Target, a bacterial ACT domain-containing protein: MYQVKEEFELYVITPNEPGILGRVLSTLANAGVNLIALWAYADGDRGIFHLITSNNPLAQKCLKSLGYKVRLQKVITCEIGDRVGAGAEIGALLGNAAIDIHYCYGTSAGLGKALLVFKTNRHKKALQTLQ

Starting design, a 92-residue minibinder: GKLSFDVVKEGGLWMVEVIWRPDGDEDDEDSDGDDNAYQFYYEADSKAAAERLYKKLTKLKDVDFKSPDAAQDALEALYAEFLAEEAARAAQ

Structure prediction before any mutation:
């Protein structure tokens, strides 16, 4: 049994230019928005950010004020313990339930825990499978 | 998919929360439109302004958007109009 829930992830589109990561993160920090998880990459001439934040409305306001396109999209998050193989077990459970994972990223949650973020084609079934 | 709207106050900010949900296919048991919902926030300077913004944005309540990008573009256009109207209102 895993601690899982649905959340809204910030999806941010920026120019792909040097310093963009620092600008995004500094903007959030200066606004007092806590960053729980991050996945960022270049997609051609665009920078793409996936963020789990402590205050999505404020994060959205701040990033929109810089001219970036921002929206929220539904994902599931799964907190896992510090035991070897927990991620593999989750992957097998979702695979056995025929759930397609569009992407997954993770971060440390402190105290020997990690947080996994999944975008799937069947979030409701994923929750039922992992609970 | 269609939009839903709500006036909310978060962190001292009045805003309209808009959620776009893709259509669910009732004949496809694997389809779950709620899993791909997108959320947008549009702030206003007061509760009264948020209610005016709500009324403006709900003009889109019956429009079927094929993508979150199309929905966002329409919402952004109406929000720009709202801001111009609010500026004119403040000048009176």
């Amino acid at each position: 049994m895993y601690q899982v829930k649905e959340e809204f992830e910030l999806y941010v589109i920026t120019p792909n230019e040097p310093g963009i990561l620092g600008r995004v993160l500094s903007t959030l920090a200066n606004a007092g928005v806590n960053l729980i998880a991050l996945w960022a990459y270049a997609d051609g001439d665009r920078g793409i950010f996936h963020l789990i934040t402590s205050n999505n409305p404020l994060a959205q306001k701040c990033l929109k004020s810089l001219g970036y396109k921002v929206r929220l999209q539904k994902v599931i998050t799964c907190e896992i313990g510090d035991r070897v193989g927990a991620g593999a077990e989750i992957g097998a459970l979702l695979g056995n339930a025929a759930i397609d994972i569009h992407y997954c990223y993770g971060t440390s949650a402190g105290l020997g825990k990690a947080l996994l973020v999944f975008k799937t084609n069947r979030h409701k079934k994923a929750l039922q499978t992992l609970q | 998919g269609k939009l839903s709207f709500d006036v909310v106050k978060e962190g001292g900010l009045w805003m309209v929360e808009v959620i776009w949900r893709p259509d669910g296919d009732e004949d496809d048991e694997d389809s779950d439109g709620d899993d791909n919902a997108y959320q947008f926030y549009y702030e206003a300077d007061s509760k009264a302004a948020a209610e005016r913004l709500y009324k403006k944005l709900t003009k889109l309540k019956d429009v079927d958007f094929k993508s979150p990008d199309a929905a966002q573009d329409a919402l952004e256009a109406l929000y720009a109009e709202f801001l111009a109207e609010e500026a004119a209102r403040a000048a009176q």

The site on the target combines helical residues (Pro57, Leu58, Gln60, Lys61, Lys64, His123, Lys124), strand residues (Glu6, Phe8, Lys69 through Lys74, Lys119) and loop residues (Asn55, Asn121, Arg122). Every structure and binding outcome here is computed, and none is measured.

Each mutant is made from the best design so far, called the reference, and all swaps are in the binder. The first reference is the starting design, which cannot be placed reliably on the target.

## Mutant 1

Do Glu29 to Arg and Pro68 to Asp together make the binder less effective? No, it is predicted to be about equally effective. Position 29 lies in a loop and position 68 in helix 2. The binder's placement stays uncertain, leaving no contacts to compare.

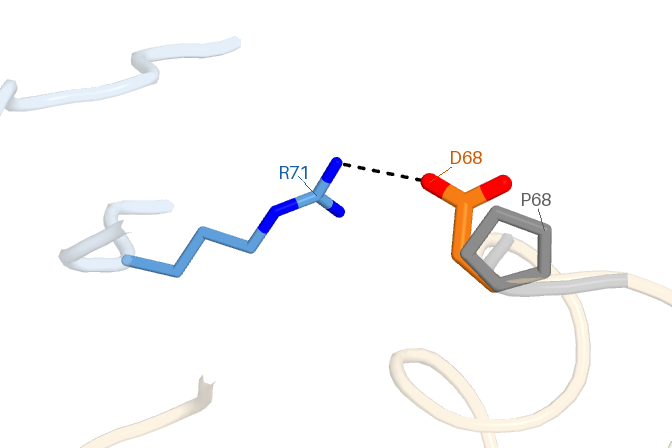
Pro68 to Asp near target Arg71, with the old binder laid onto the new pose, the old side chain gray, the new one orange and the target blue. Dashes in these pictures mark polar contacts in a single prediction; only those that persist from model to model count as bonds in the text.

## Mutant 2

Judge Asn36 to Ser: does binding drop? No, predicted binding holds steady. The small loop serine only grazes target Lys119, probably too lightly to matter.

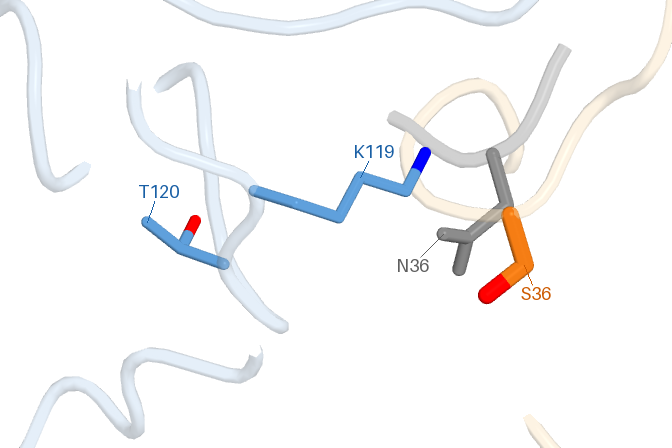
Asn36 to Ser beside target Lys119 and Thr120.

## Mutant 3

Is Asp32 to Asn likely to harm binding? No, it is expected to be neutral. The loop loses a negative charge with little change in shape, and no dependable pose emerges.

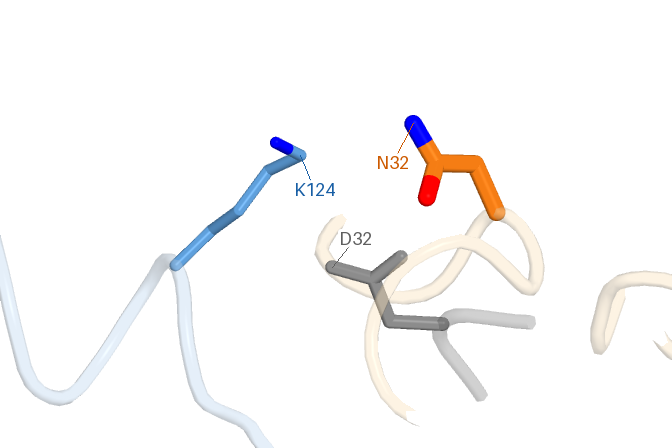
Asp32 to Asn near target Lys124.

## Mutant 4

Does Asn36 to Phe retain less affinity than the reference? No, modelled affinity is about the same. An aromatic ring in this loop leaves the docking unresolved and does no more than serine.

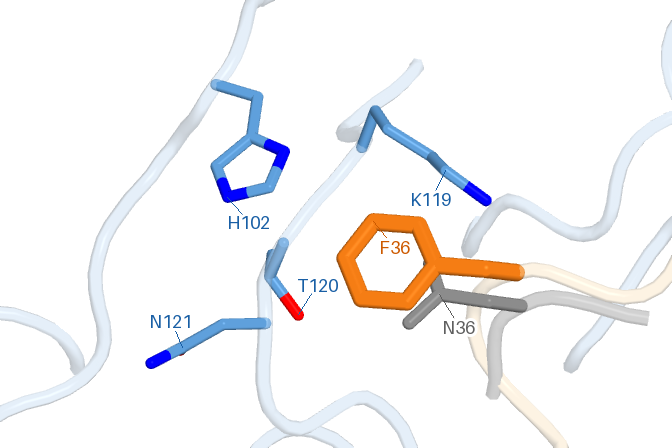
Asn36 to Phe with target His102, Lys119, Thr120 and Asn121.

## Mutant 5

Does Asp30 to Ala sacrifice binding strength? No, predicted strength is preserved. The loop alanine rests against target Arg122, but a methyl group offers little surface to bury.

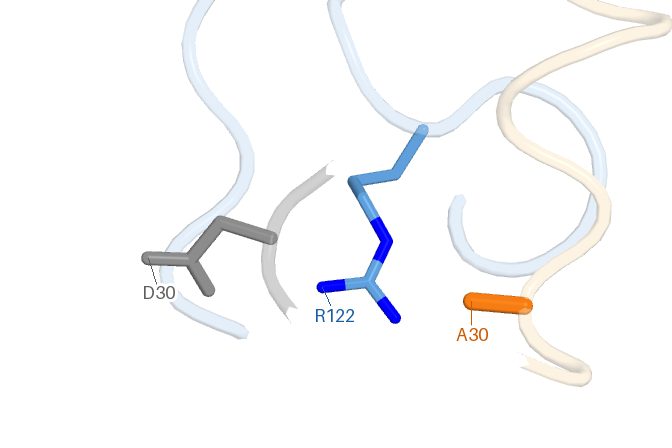
Asp30 to Ala beside target Arg122, with the old binder overlaid on the new pose.

## Mutant 6

Give a verdict on Asp30 to Gln: tighter, looser or the same? About the same, by prediction. The longer, neutral side chain gives no trustworthy placement. As with alanine, removing this loop charge seems insufficient.

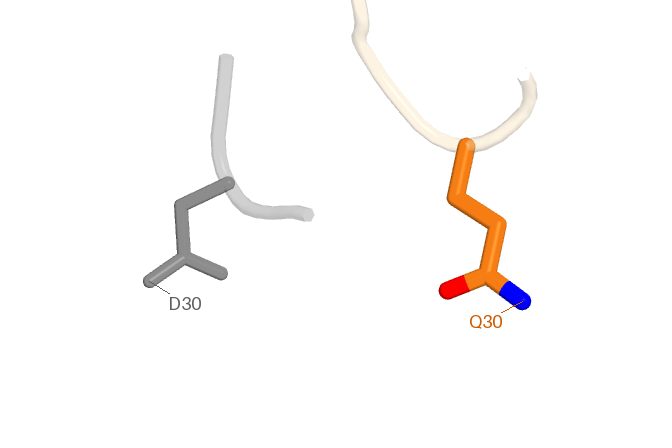
Asp30 to Gln, with the old binder overlaid on the new pose and no target residue near enough to draw.

## Mutant 7

Does Asp69 to Pro make the binder less effective? Yes, it is predicted to be less effective. Neither design docks convincingly, so contacts cannot explain this. Proline removes both a charge and a backbone NH from helix 2, and either loss could matter.

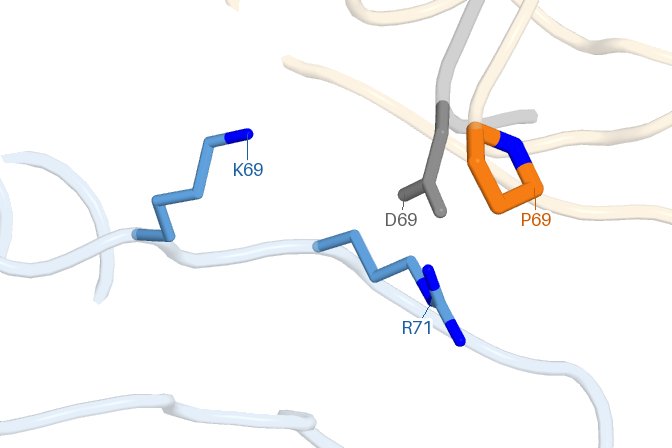
Binder Asp69 to Pro near target Lys69 and Arg71.

## Mutant 8

Judge Glu76 to Gln: does binding drop? No, it holds steady in the model. The neutral amide on helix 2 just brushes target Lys69, with no evident benefit.

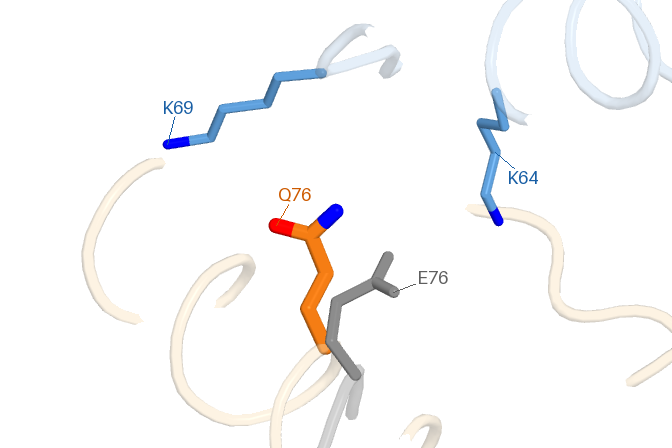
Glu76 to Gln with target Lys64 and Lys69.

## Mutant 9

Are Asp30 to Leu and Asp35 to Gly together likely to be harmful? No, the pair is predicted to be neutral. Removing both loop acids leaves the pose in doubt, and the starting design remains the reference.

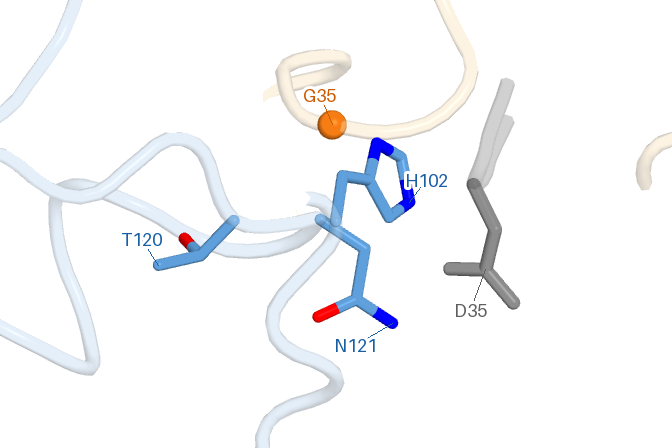
Asp35 to Gly near target His102, Thr120 and Asn121, with the old binder overlaid on the new pose.

## Mutant 10

Does Glu43 to Phe retain less affinity than the reference? No, it is predicted to hold more. The binder now takes a defined position, with Phe43 on strand 3 lying against target Pro57 and Lys61.

A proline ring and the hydrocarbon stem of a lysine offer a nonpolar surface, which plausibly suits phenylalanine better than a charged glutamate. This mutant becomes the reference.

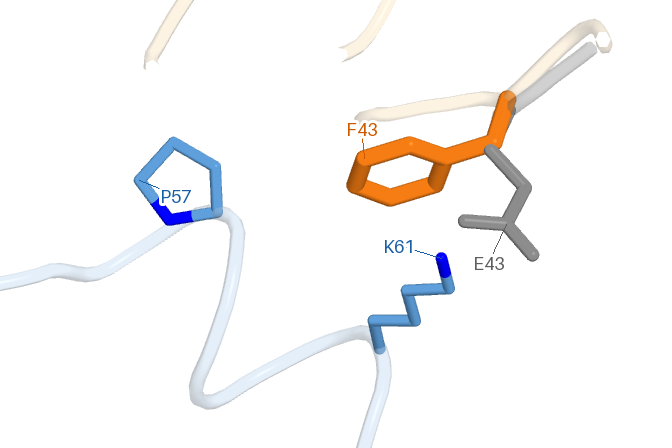
Glu43 to Phe with target Pro57 and Lys61.

## Mutant 11

Do Tyr41 to Gly and Asp69 to Glu sacrifice binding strength? No, computed strength improves. On strand 3, Tyr41 touches target Pro57, Gln60 and Leu72. Glycine gives up that packing but keeps the backbone hydrogen bond to Gln60. On helix 2, Asp69 forms salt bridges with target Lys69 and Arg71, while Glu69 pairs only with Arg71.

Elsewhere, binder Glu10 and Leu13 replace Met15 against target Pro57, and Leu13 also reaches target Lys61. Binder Asp34 loses a backbone hydrogen bond to target Lys74 but escapes the like charge of target Glu6. Removing the bulky tyrosine may let the surfaces fit better, though neither swap is tested alone. Both are carried forward.

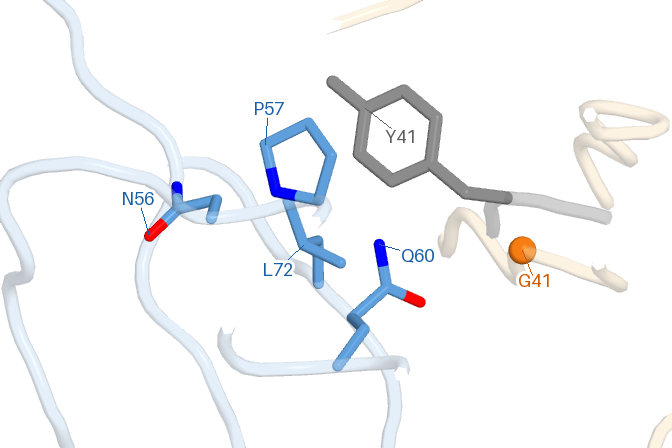
Tyr41 to Gly with target Asn56, Pro57, Gln60 and Leu72.

## Mutant 12

With Gly11 to Ala and Tyr38 to Val, does the binder retain less affinity? No, it is expected to hold more. Loop residue Gly11 has no lasting contact, whereas alanine sets a methyl group against target Pro57. On strand 3, valine keeps the tyrosine's contact with target Arg71 and drops that with Gln73. Binder Asp30 also leaves target Arg122.

The added packing could help, as could valine's preference for strands, but their effects cannot be separated. Both swaps join the reference.

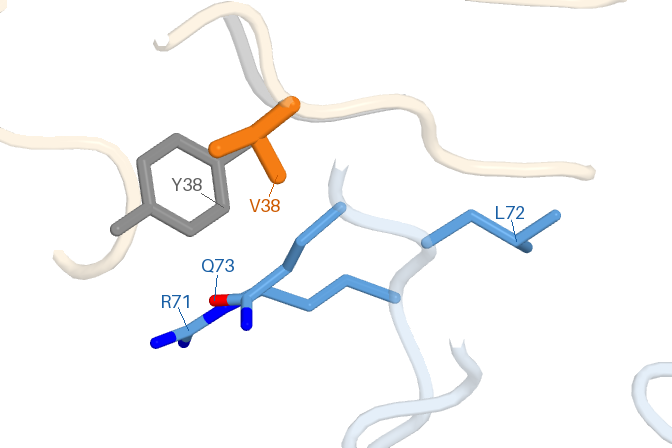
Tyr38 to Val beside target Arg71, Leu72 and Gln73.

## Mutant 13

Does Asp35 to Leu make the binder less effective? No, it is modelled as about equally effective. The loop aspartate touches target His123 and sits near the like-charged Glu6. Leucine removes that repulsion, keeps His123, and adds packing with target Asn121 and a backbone hydrogen bond to Lys119. These contacts look favorable and do not explain the unchanged outcome. Asp35 stays.

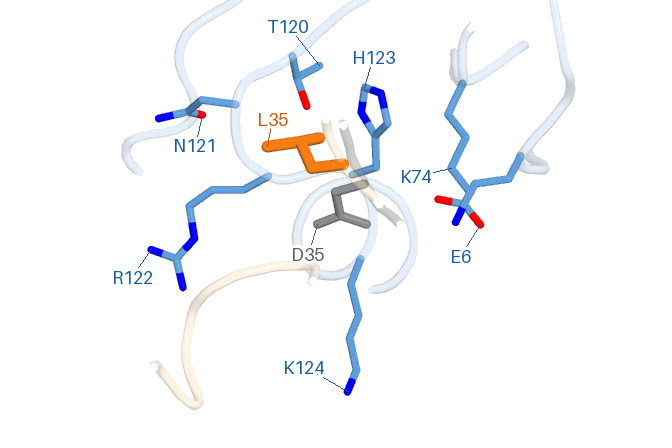
Asp35 to Leu among target Glu6, Lys74 and Thr120 through Lys124.

## Mutant 14

Judge Glu76 to Tyr: does binding drop? Yes, predicted binding drops steeply. The salt bridge from helix 2 to target Lys64 disappears, and the binder no longer has a reliable pose.

Lost charge, added bulk or both may be responsible. Neutral glutamine is tolerated here in the starting design, but that design has no settled interface to lose. The reference stands.

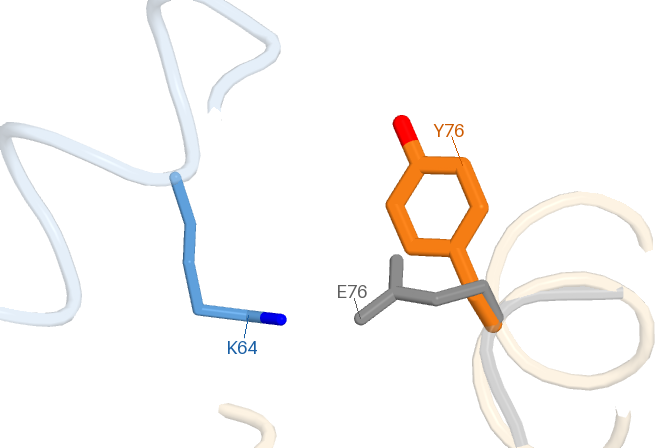
Glu76 to Tyr near target Lys64, with the mutant laid onto the earlier design's pose.

## Mutant 15

Are Val38 to Pro and Gln72 to Glu likely to be harmful? Yes, they are predicted to be very harmful. Proline loses valine's contact with target Arg71. On helix 2, binder Gln72 lies against target Lys69 and hydrogen-bonds to the backbone of Val70. Glutamate instead leans on target Arg71 and forms a salt bridge with it.

The whole binder shifts. Its Glu10 and Ala11 leave target Pro57, and its Leu13 leaves target Leu58. Binder Glu10 and Met15 now meet target Phe8, with Met15 also touching target Leu72. Proline may distort strand 3, and glutamate lacks glutamine's side-chain hydrogen-bond donor, so either could be at fault. Neither is kept.

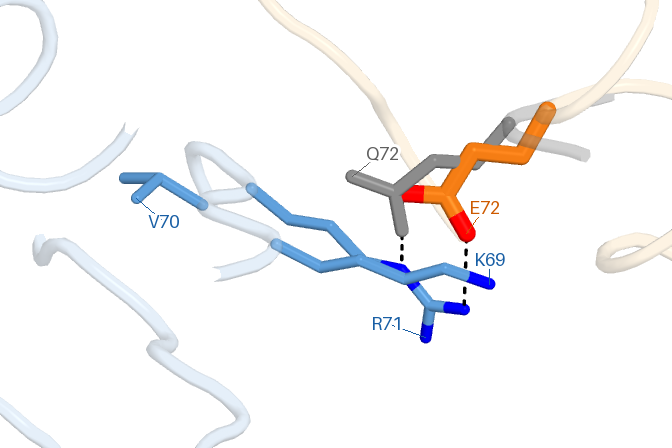
Binder Gln72 to Glu with target Lys69, Val70 and Arg71.

## Mutant 16

Does Glu76 to Asp retain less affinity than the reference? No, its computed affinity is higher. The shorter acid moves its salt bridge from target Lys64 to Lys69. Binder Gly41 gains a backbone hydrogen bond to target Lys64, and binder Asp35 comes against target Arg122.

A plausible reading is that aspartate keeps helix 2 paired with a positive charge while freeing target Lys64 to engage strand 3. This mutant becomes the reference.

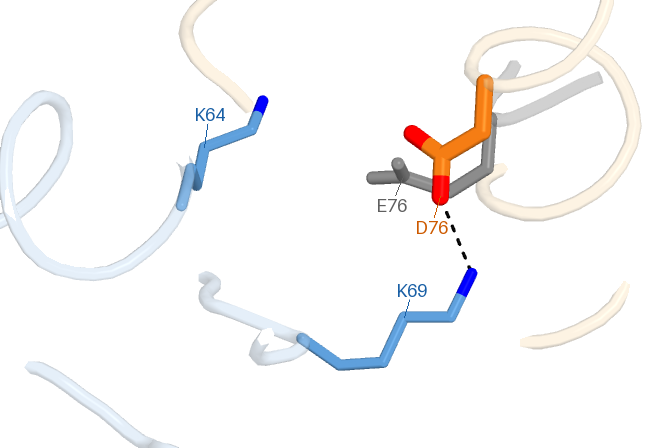
Glu76 to Asp with target Lys64 and Lys69.

## Mutant 17

Do Gln39 to Glu and Glu69 to Asp sacrifice binding strength? Yes, much of the predicted strength is lost. Gln39 on strand 3 nestles against target Phe8 and Leu72, and its backbone hydrogen-bonds to that of Leu72. Glutamate instead touches target Gln73, bonds to the backbone of Lys74 and forms a salt bridge with Lys119.

The pose moves, separating binder Ala11 from target Pro57 and binder Leu13 from target Leu58 and Lys61. Binder Glu10 and Met15 reach target Phe8, and binder Glu17 pairs with target Lys74. Either acid at binder position 69 bridges to target Arg71, so suspicion falls on position 39, though a double swap cannot prove it. The reference is unchanged.

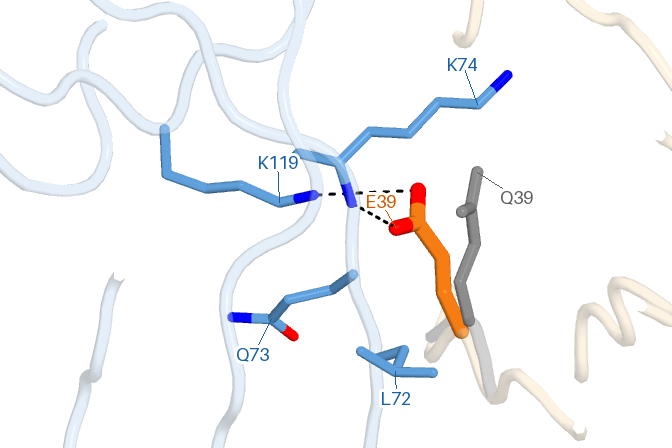
Gln39 to Glu with target Leu72, Gln73, Lys74 and Lys119, the old binder overlaid on the new pose.

## Mutant 18

Give a verdict on Gln39 to Glu alone: tighter, looser or the same? Far looser, by prediction. Glutamate again trades target Phe8 and Leu72 for Gln73, Lys74 and Lys119, and the shifted binder loses the same Ala11 and Leu13 contacts.

This swap is therefore enough to cause a large loss. A charge probably sits poorly against the nonpolar patch, and the new salt bridges apparently cannot repay the lost packing and backbone pairing. Gln39 stays.

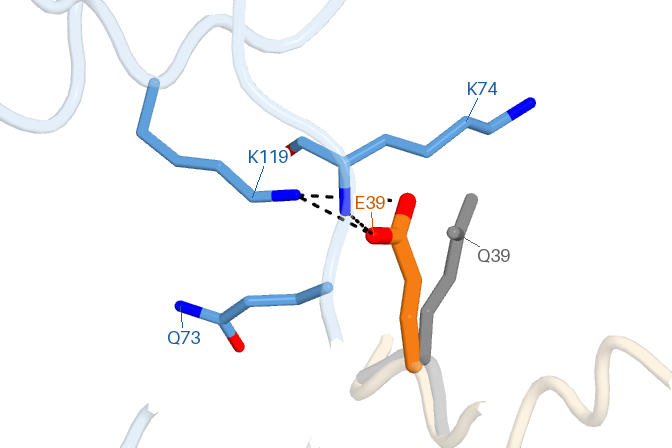
Gln39 to Glu with target Gln73, Lys74 and Lys119, the old binder overlaid on the new pose.

## What the target wants

The best design overall is mutant 16: GKLSFDVVKEAGLWMVEVIWRPDGDEDDEDSDGDDNAVQFGYFADSKAAAERLYKKLTKLKDVDFKSPEAAQDALDALYAEFLAEEAARAAQ

It carries Gly11 to Ala, Tyr38 to Val, Tyr41 to Gly, Glu43 to Phe, Asp69 to Glu and Glu76 to Asp. It is predicted to bind far better than the start, through a confidently modelled interface.

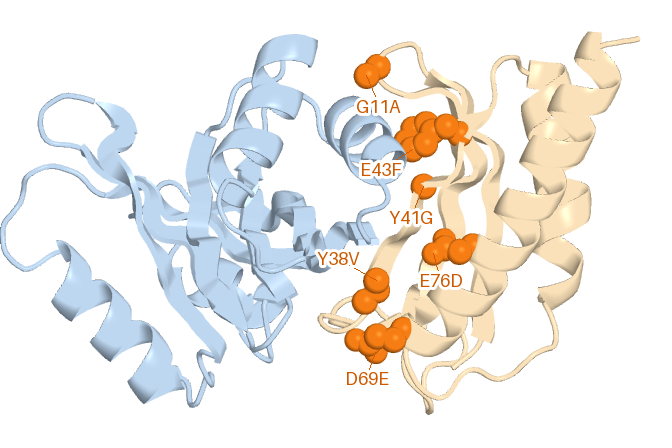
The final complex, with the target pale blue, the binder pale orange and side chains that differ from the start as orange spheres.

The predictions favor nonpolar cover for the target helix around Pro57, Leu58 and Lys61, supplied by binder Phe43, Leu13 and Ala11. Along the binder's strand 3, they favor neutral Gln39 against target Phe8 and Leu72, with hydrophobic Val38 and Phe40 against target Arg71. Small Gly41 offers its backbone to target Gln60 and Lys64.

On helix 2, they favor acids facing the target's basic strand: binder Glu69 with target Arg71, and binder Asp73 and the short Asp76 with target Lys69. The amide of binder Gln72 bonds to the backbone of target Val70. Of the retained swaps, only Phe43 and Asp76 are supported individually.

The predictions argue against an acid at binder position 39, tyrosine at 76, proline at 69, and proline at 38 combined with glutamate at 72. The swaps tried in the loop from 29 to 36 make little predicted difference.